# Fitting an antibody to an anti-sigma factor antagonist

A leucine on a target helix, met by both antibody chains at once, was the landmark of this site. The target was an anti-sigma factor antagonist from Micromonosporaceae, and the binder was an antibody Fv.

Target sequence: MKLSLEVRPGRDCTIVRVGGIVDLVTEPDLRECLQRVMHDGARCIVLDLAGVPKLDSSGLGAIVSTFKLLQQRGGRLCLVSVQPSVRNVFLLTSVDRLLGIYDSVEAAEEDVARELR

Starting design: VH: EVQLVESGGGLVQPGGSLKLSCAASGFTDGFYVMNWVRQAPGKGLEWVARITSIAGIVDTYYADSVKDRFTISRDDSKNTAYLQMNNLKTEDTAVYYCARLRLDASSFFLYWGQGTLVTVSS VL: QTVVTQEPSLTVSPGGTVTLTCGSSTGAVGEDYVPNWVQQKPGQAPRGLIGSTNNRLSGTPARFSGSLLGGKAALTLSGVQPEDEAEYYCLLENSFNAVFGGGTKLTVL

Predicted starting complex, target first:
Amino acid sequence: MKLSLEVRPGRDCTIVRVGGIVDLVTEPDLRECLQRVMHDGARCIVLDLAGVPKLDSSGLGAIVSTFKLLQQRGGRLCLVSVQPSVRNVFLLTSVDRLLGIYDSVEAAEEDVARELR
Amino acid sequence: EVQLVESGGGLVQPGGSLKLSCAASGFTDGFYVMNWVRQAPGKGLEWVARITSIAGIVDTYYADSVKDRFTISRDDSKNTAYLQMNNLKTEDTAVYYCARLRLDASSFFLYWGQGTLVTVSS
Amino acid sequence: QTVVTQEPSLTVSPGGTVTLTCGSSTGAVGEDYVPNWVQQKPGQAPRGLIGSTNNRLSGTPARFSGSLLGGKAALTLSGVQPEDEAEYYCLLENSFNAVFGGGTKLTVL
Repeated sequence: MKLSLEVRPGRDCTIVRVGGIVDLVTEPDLRECLQRVMHDGARCIVLDLAGVPKLDSSGLGAIVSTFKLLQQRGGRLCLVSVQPSVRNVFLLTSVDRLLGIYDSVEAAEEDVARELR
Repeated sequence: EVQLVESGGGLVQPGGSLKLSCAASGFTDGFYVMNWVRQAPGKGLEWVARITSIAGIVDTYYADSVKDRFTISRDDSKNTAYLQMNNLKTEDTAVYYCARLRLDASSFFLYWGQGTLVTVSS
Repeated sequence: QTVVTQEPSLTVSPGGTVTLTCGSSTGAVGEDYVPNWVQQKPGQAPRGLIGSTNNRLSGTPARFSGSLLGGKAALTLSGVQPEDEAEYYCLLENSFNAVFGGGTKLTVL
């Protein structure tokens, strides 16, 4: 199993699109990708989860670790296009209270732009 | 090999206090979600309180029926959650269960202890 | 204020199929609340069966399946066994609170 990871620039954020199941085997690739994006200077990351049908505690750990690192730098982590099964993970663990969850990249980018004004 | 063990139940008069404990083993995840659920004799299940500890952030939640009287807490060094129950009423009489969420590779898991009986009676 | 409604009792023959439902007074299940299913046999502690709508917990037999059906959560038992006689609770939860249904007593005759 492996993840599809696509990084592209957004309006005021770096957009990372993830495809596949995020679990113990695959989360190291996600974590490495996010660390590289942050090392390259990103302070706002939009994580596009449209292609993620399943995410376990290892995947959640990668996301929460990224949030903590971004928070230390005054940055943001936004989640978009979260499938229902994965949304339930965030809802039950209260991660939705730490992070913005949006229907689309565009919605997340508008919220980030509003906050920067 | 997940195990939850409740303790601290007993007989108490109305207006009294008790502290329940839930000792947990077999959990090794990077987050923590614990619930207390009670069952009055002959009745259904009723959610009482939840504690979450994620990314160093601790949040607590309570059912309206126990708000301001009960306090949920945890001690990570002992892998134990607590329910401090103050100003107890006869309607608090129930078996109290702890139930813990553990997120595993493919699904949520909700594990239950065996319960501890609290009787509030004059 | 949310009320979770379940059938009070259902009867099924061994080997039969039965579906238990779980509805919310505030609308369709699955958008604002995560449905879970819990089994309790007489004199025993509750046991989790299905989490997150359709995920069988470790040790849950394959004859149990969860789904969303017509705006409600559904628990379907196919090939029911005598040991499935129990009370089944629906639990609807989000990050703030949780509400149990009244339970469905399943009788296997």

Every structure and every effect on binding described here came from computation, not from an experiment. Binder residues carry HC (heavy chain) or LC (light chain) and are numbered sequentially along each chain; residues without a prefix belong to the target. Each round made one or more swaps in the parent, the best design up to that point.

## The heavy-chain loops and the target helices

Round 1 combined HC A105P/F108R with LC D32G. HC F108 had packed against N88, V89 and the landmark leucine, L92, while HC A105 had only grazed K54 and D56, and LC D32 had brushed L91. The variant was predicted to bind more weakly. It had no reliable pose, but placing a charge against nonpolar side chains was a plausible cause.

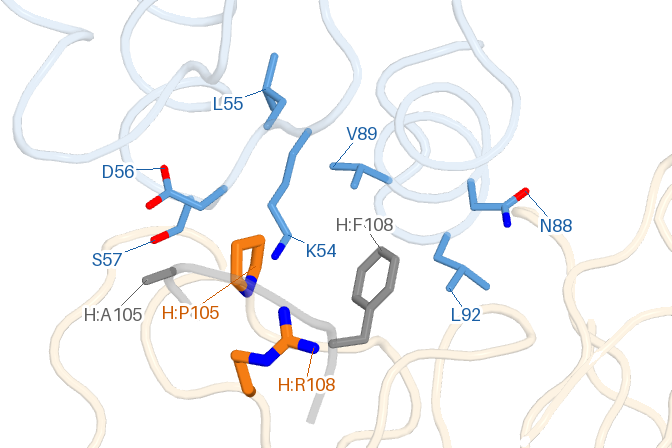
HC A105P/F108R overlaid on the parent's pose near K54, D56, V89 and L92, with old side chains gray, new ones orange and target residues blue. These views use one predicted model apiece and draw its polar contacts as dashes; the text follows the consensus of the predictions, so the two can differ.

Round 2 tried HC I54D in CDR-H2, where the isoleucine had rested on V64, T93 and V95. This came out behind in the prediction. Its placement was uncertain; aspartate probably paid to shed water in a greasy patch that offered no countercharge.

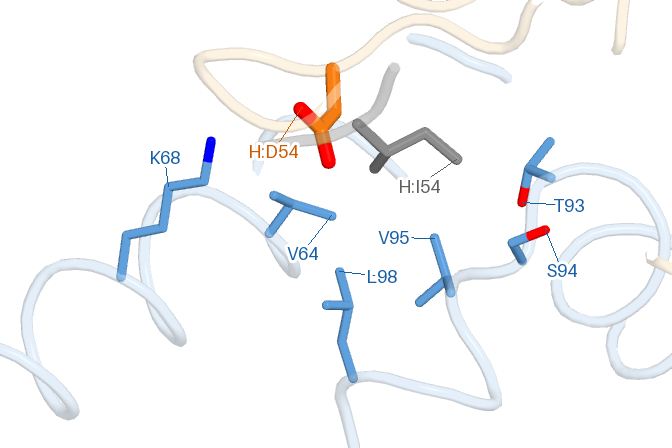
HC I54D beside V64, T93 and V95.

In round 3, HC D59G removed a salt bridge to R97. Predicted binding was about the same, and the parent stayed. Glycine made no lasting contact, HC V33 picked up T93, and LC S52 lost its hydrogen bond to N88. The bridge apparently added little, as is common when water competes for both charges.

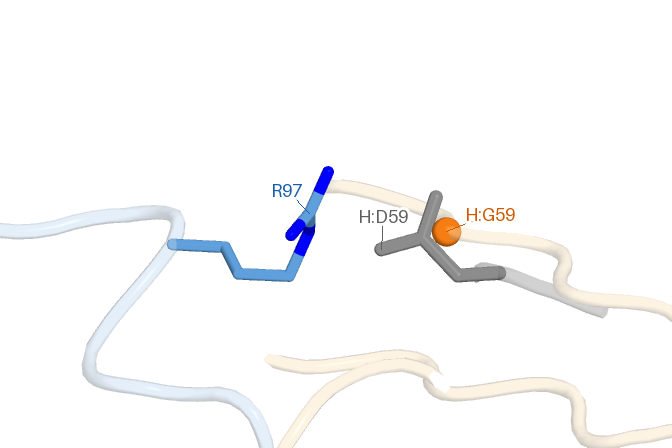
HC D59G beside R97.

Round 4 introduced HC A55E/L103F. The alanine had touched K68, and the leucine had lain against S57, L60 and V89. The pair was predicted to bind more tightly and became the parent. HC E55 packed along G61 and V64, hydrogen-bonded to S65 and made a backbone hydrogen bond with K68. HC F103 covered D56, S57 and V89, and HC I57 gained F67 and K68, although HC Y61 lost its hydrogen bond to R97. Both larger side chains may have filled unused space, but their contributions could not be separated.

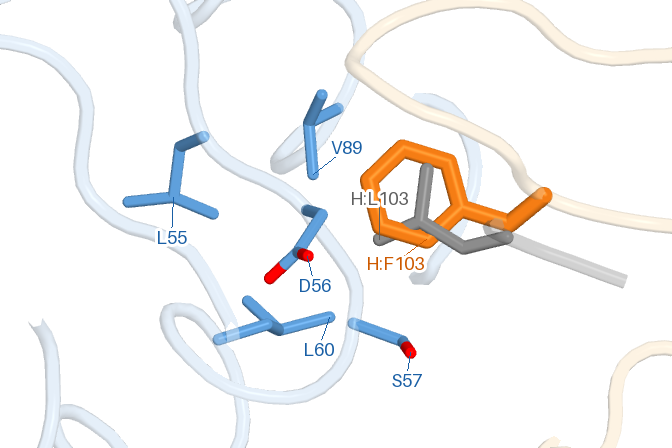
HC L103F among D56, S57, L60 and V89.

## CDR-H3 and the surface around L92

Round 5 made HC L101E/S106G. The leucine had skimmed L92, and the serine had hydrogen-bonded to the backbone of L55. The variant came out far behind in the prediction, with no dependable pose. A charge near L92, the missing hydroxyl or a floppier loop could each have contributed.

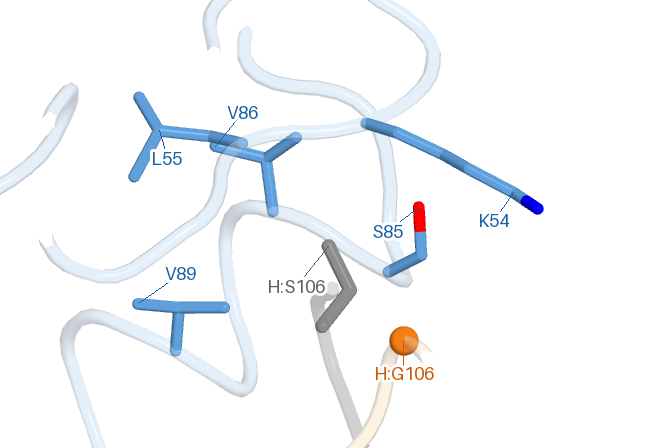
HC S106G overlaid on the parent's pose near K54, L55 and S85.

Round 6 revisited those positions with HC L101D/S106R and added LC S95G. The light-chain serine had packed against S94 and R97, with a hydrogen bond to D96 and a backbone one to S94. This design was predicted to bind far more weakly and could not be placed with confidence. Like round 5, it put an acid near L92 and removed the serine facing L55, suggesting a shared cause.

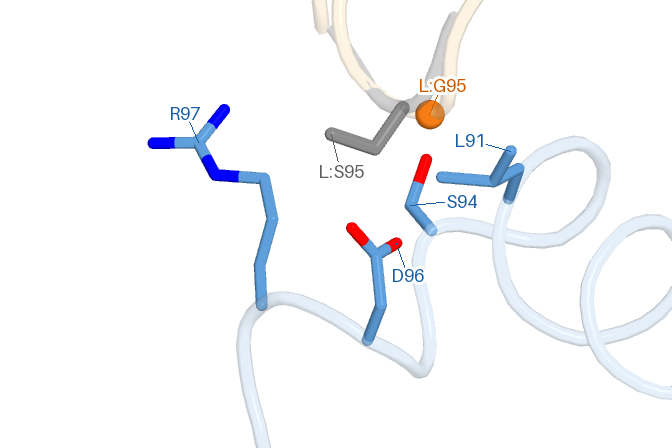
LC S95G overlaid on the parent's pose near S94, D96 and R97.

Round 7 tested HC F108P alone, replacing a ring that now sat on V89, L92 and T93. In the prediction it fell far behind. No trustworthy pose emerged; proline probably covered less of the patch and may have distorted the loop.

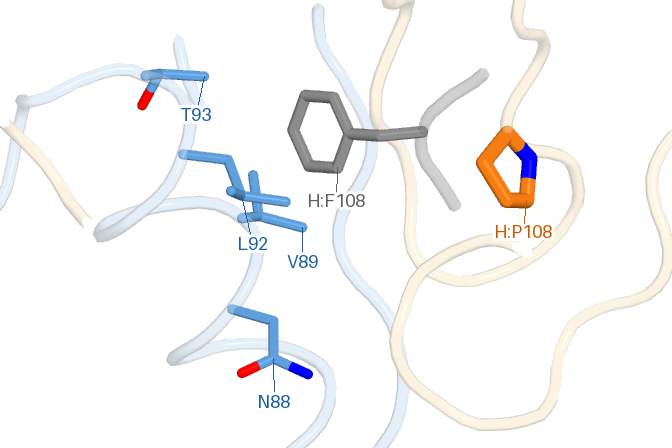
HC F108P beside V89, L92 and T93.

Round 8 exchanged the same ring, with the same contacts, through HC F108D. Much weaker binding was predicted, again without a settled pose. Together with the arginine and proline variants, this suggested that the patch needed nonpolar cover from a residue with an ordinary backbone.

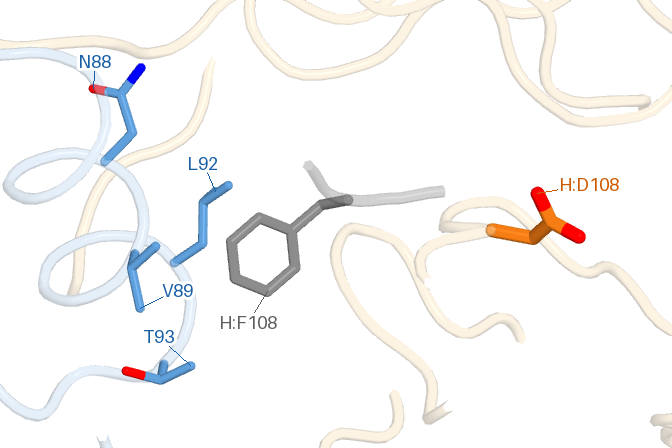
HC F108D overlaid on the parent's pose near V89, L92 and T93.

## The flanks at R97 and K68

In round 9, LC F96T replaced a CDR-L3 phenylalanine that had leaned on R97. The swap came out ahead in the prediction and was kept. Threonine touched the same arginine, so the contacts did not explain the gain, though a small polar group may have suited this charged neighborhood.

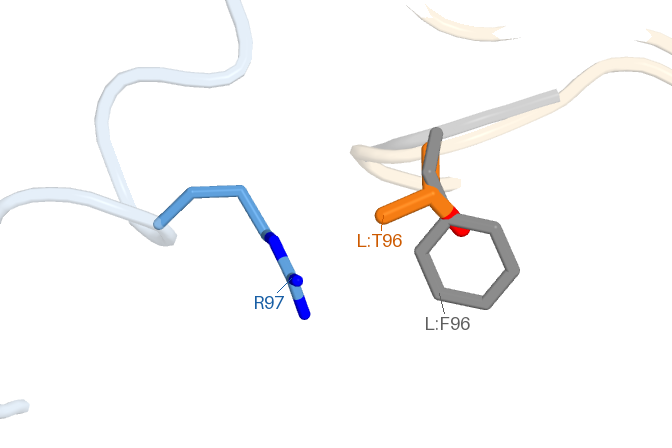
LC F96T beside R97.

Round 10 joined HC E55R/I57L to LC D32K. In this parent, HC E55 had contacted V64 and K68, HC I57 had packed against F67 and L98, and LC D32 had grazed R87. The result was predicted to bind more weakly. Both heavy-chain positions retained their partners, HC D59 regained its salt bridge to R97, and LC K32 made no stable contact. These contacts offered little explanation, but turning two acids into bases near K68 and R87 may have caused repulsion.

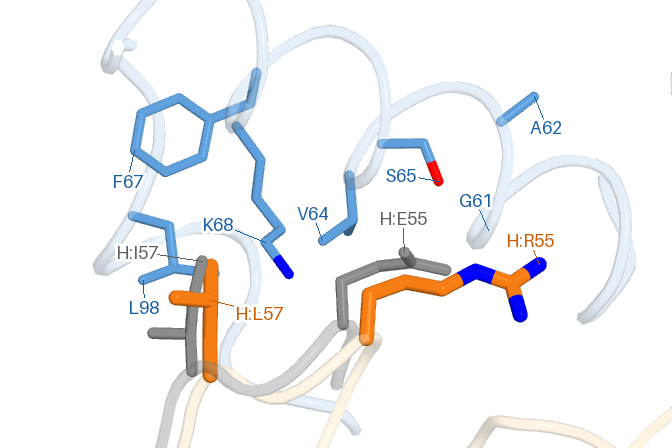
HC E55R/I57L near V64, F67, K68 and L98.

## T93 and the loops carrying D23 and K54

Round 11 tried HC V33E in CDR-H1, where valine had pressed against T93. It landed far behind the parent in the prediction, leaving the pose unresolved. A longer, charged side chain probably found neither room nor enough water there.

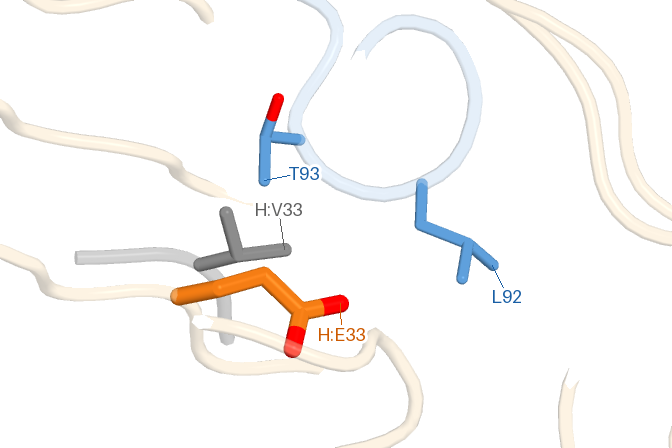
HC V33E overlaid on the parent's pose beside L92 and T93.

Round 12 made HC F31V/A105Y. The phenylalanine had touched S57, L60 and T93, whereas the alanine had no consistent partner. This pair was predicted to bind far more tightly and was carried forward. HC V31 kept S57 and T93, while HC Y105 spread across I21, D23, K54 and D56 and hydrogen-bonded to D23. HC S106 gained a backbone-to-backbone hydrogen bond with L55, HC R50 bonded to the L92 backbone, and HC T52 met T93. Tyrosine, offering both a ring and a hydroxyl to these mixed loops, was an attractive explanation, but neither swap was tested alone.

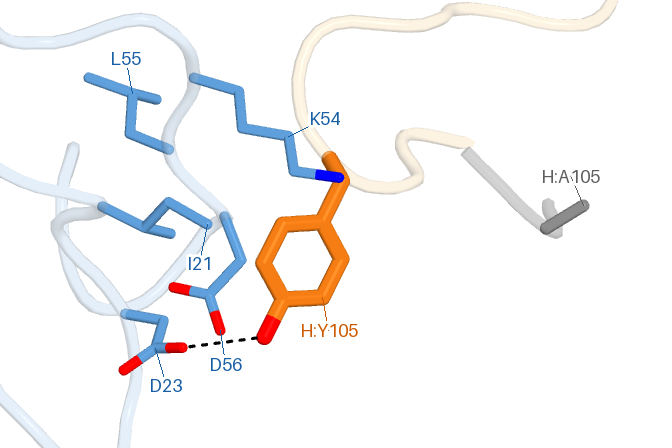
HC A105Y near I21, D23, K54 and D56, with the old binder overlaid on the new pose.

## Both chains along N88 to L98

Round 13 brought HC Y32V/D104T/F108I. Of the old residues, only HC F108 had steadily touched the target, at V89, L92 and T93. The prediction was essentially level, so the parent remained. HC I108 packed against N88, V89 and L92, suggesting that a branched aliphatic side chain could stand in for the ring.

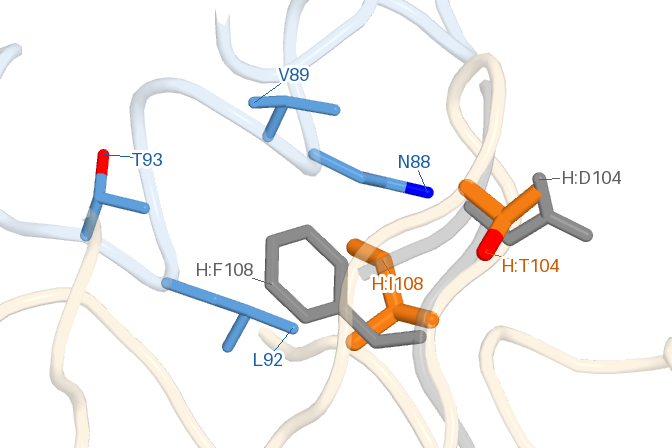
HC D104T/F108I with N88, V89, L92 and T93.

Round 14 applied LC E31D/E93D/S95T. LC E31 had made a backbone hydrogen bond with R87, LC E93 had touched L92, and LC S95 had bonded to L91, S94 and D96. The trio came out behind in the prediction. Both aspartates preserved the earlier contacts, and LC T95 still bonded to D96, but its backbone hydrogen bonds with L91 and S94 were gone. Threonine's extra methyl may have shifted the loop, although the shorter acids could also have mattered.

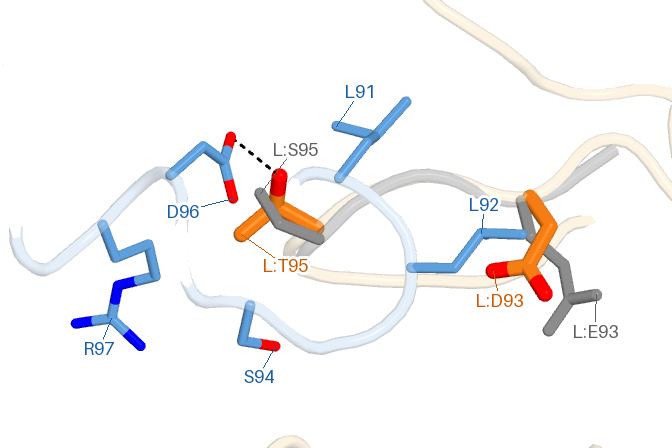
LC E93D/S95T near L91, L92, S94 and D96.

In round 15, HC V33A/I57A replaced the valine on T93 and the isoleucine on F67, K68 and L98. The variant was predicted to bind much more weakly and had no credible pose. Two alanines probably left too little side chain to reach those surfaces.

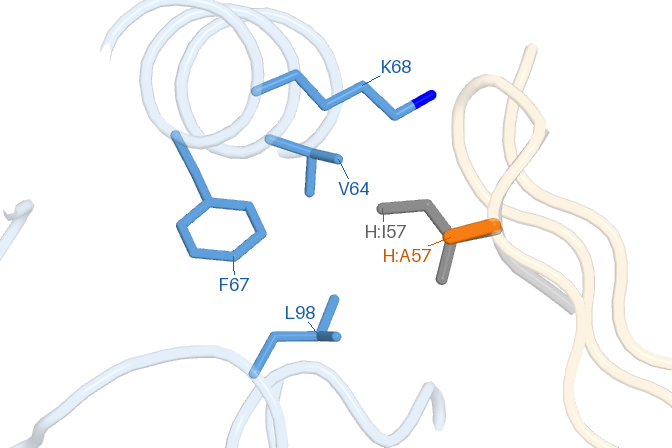
HC I57A beside F67, K68 and L98.

Round 16 tested HC I54W/Y105H. The isoleucine had packed against L60 and V64, and the tyrosine had spanned I21, D23, K54 and D56. The prediction put this design far behind. HC W54 reached V64, V95 and L98, but HC H105 held no steady contact. Losing the loop contacts was a likely cost, and tryptophan's bulk may have added to it.

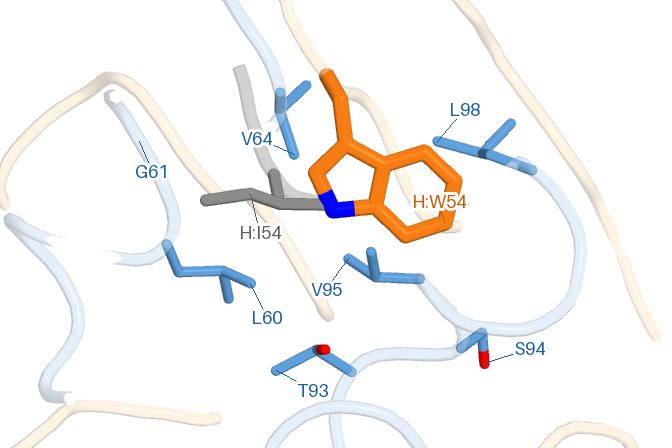
HC I54W among L60, V64, V95 and L98.

Round 17 made HC G30S/T52V/F108I. The glycine had brushed S57, the threonine had met T93, and the phenylalanine had covered V89, L92 and T93. The combination came out ahead in the prediction and was kept. HC S30 still only grazed S57, HC V52 stayed on T93, and HC I108 packed against N88, V89 and L92. Nearby, HC L101 gained L92, HC Y105 gained L55, and HC F103 traded L55 and D56 for T93. Closer nonpolar packing may have helped, but HC F108I had also appeared in level round 13, and no single swap could take the credit.

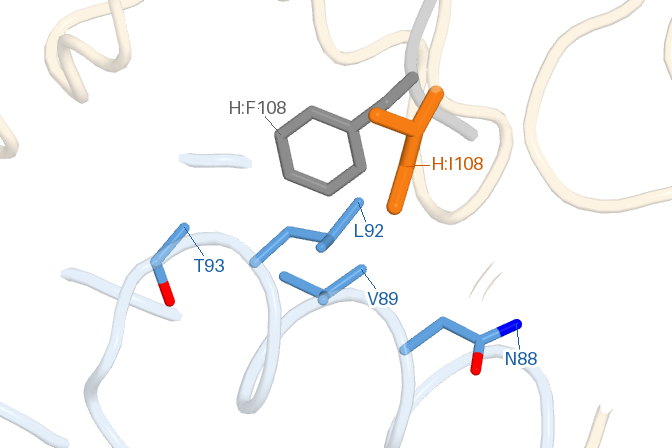
HC F108I beside N88, V89, L92 and T93.

## The whole interface

The round 17 design was the best overall and was predicted to bind far more tightly than the start. It carried HC G30S/F31V/T52V/A55E/L103F/A105Y/F108I and LC F96T.

Final design: VH: EVQLVESGGGLVQPGGSLKLSCAASGFTDSVYVMNWVRQAPGKGLEWVARIVSIEGIVDTYYADSVKDRFTISRDDSKNTAYLQMNNLKTEDTAVYYCARLRFDYSSIFLYWGQGTLVTVSS VL: QTVVTQEPSLTVSPGGTVTLTCGSSTGAVGEDYVPNWVQQKPGQAPRGLIGSTNNRLSGTPARFSGSLLGGKAALTLSGVQPEDEAEYYCLLENSTNAVFGGGTKLTVL

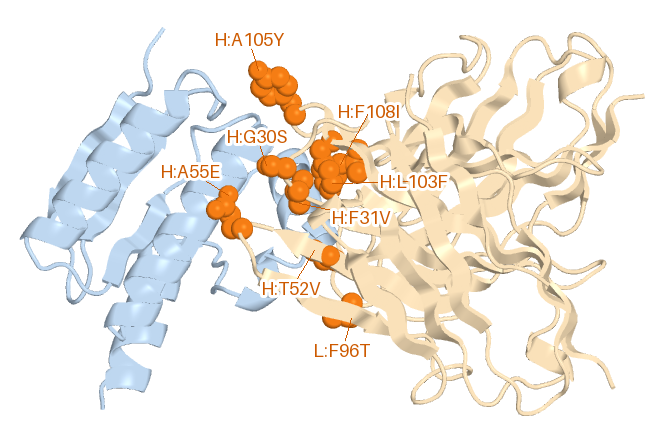
The final complex, with the target pale blue, the binder pale orange and side chains that differ from the start as orange spheres.

The predictions favored nonpolar cover over V89, L92 and T93, supplied by valines at HC 31, 33 and 52, leucine at HC 101, phenylalanine at HC 103, and isoleucine or phenylalanine at HC 108. Medium aliphatic side chains at HC 54 and 57 suited L60, V64, F67 and L98. Around this core, the favored designs made specific hydrogen bonds: HC Y105 to D23, HC S106 to the L55 backbone, HC E55 to S65, and LC S95 to S94 and D96. Beside R97, threonine was preferred to phenylalanine at LC 96.

The clearest things to avoid, by prediction, were acids at HC 33, 54 or 108 and proline at HC 108. Combined swaps also argued, less directly, against acids at HC 101, trimming core residues to alanine, adding positive charge near K68 and R87, and replacing the hydrogen-bonding tyrosine or serines.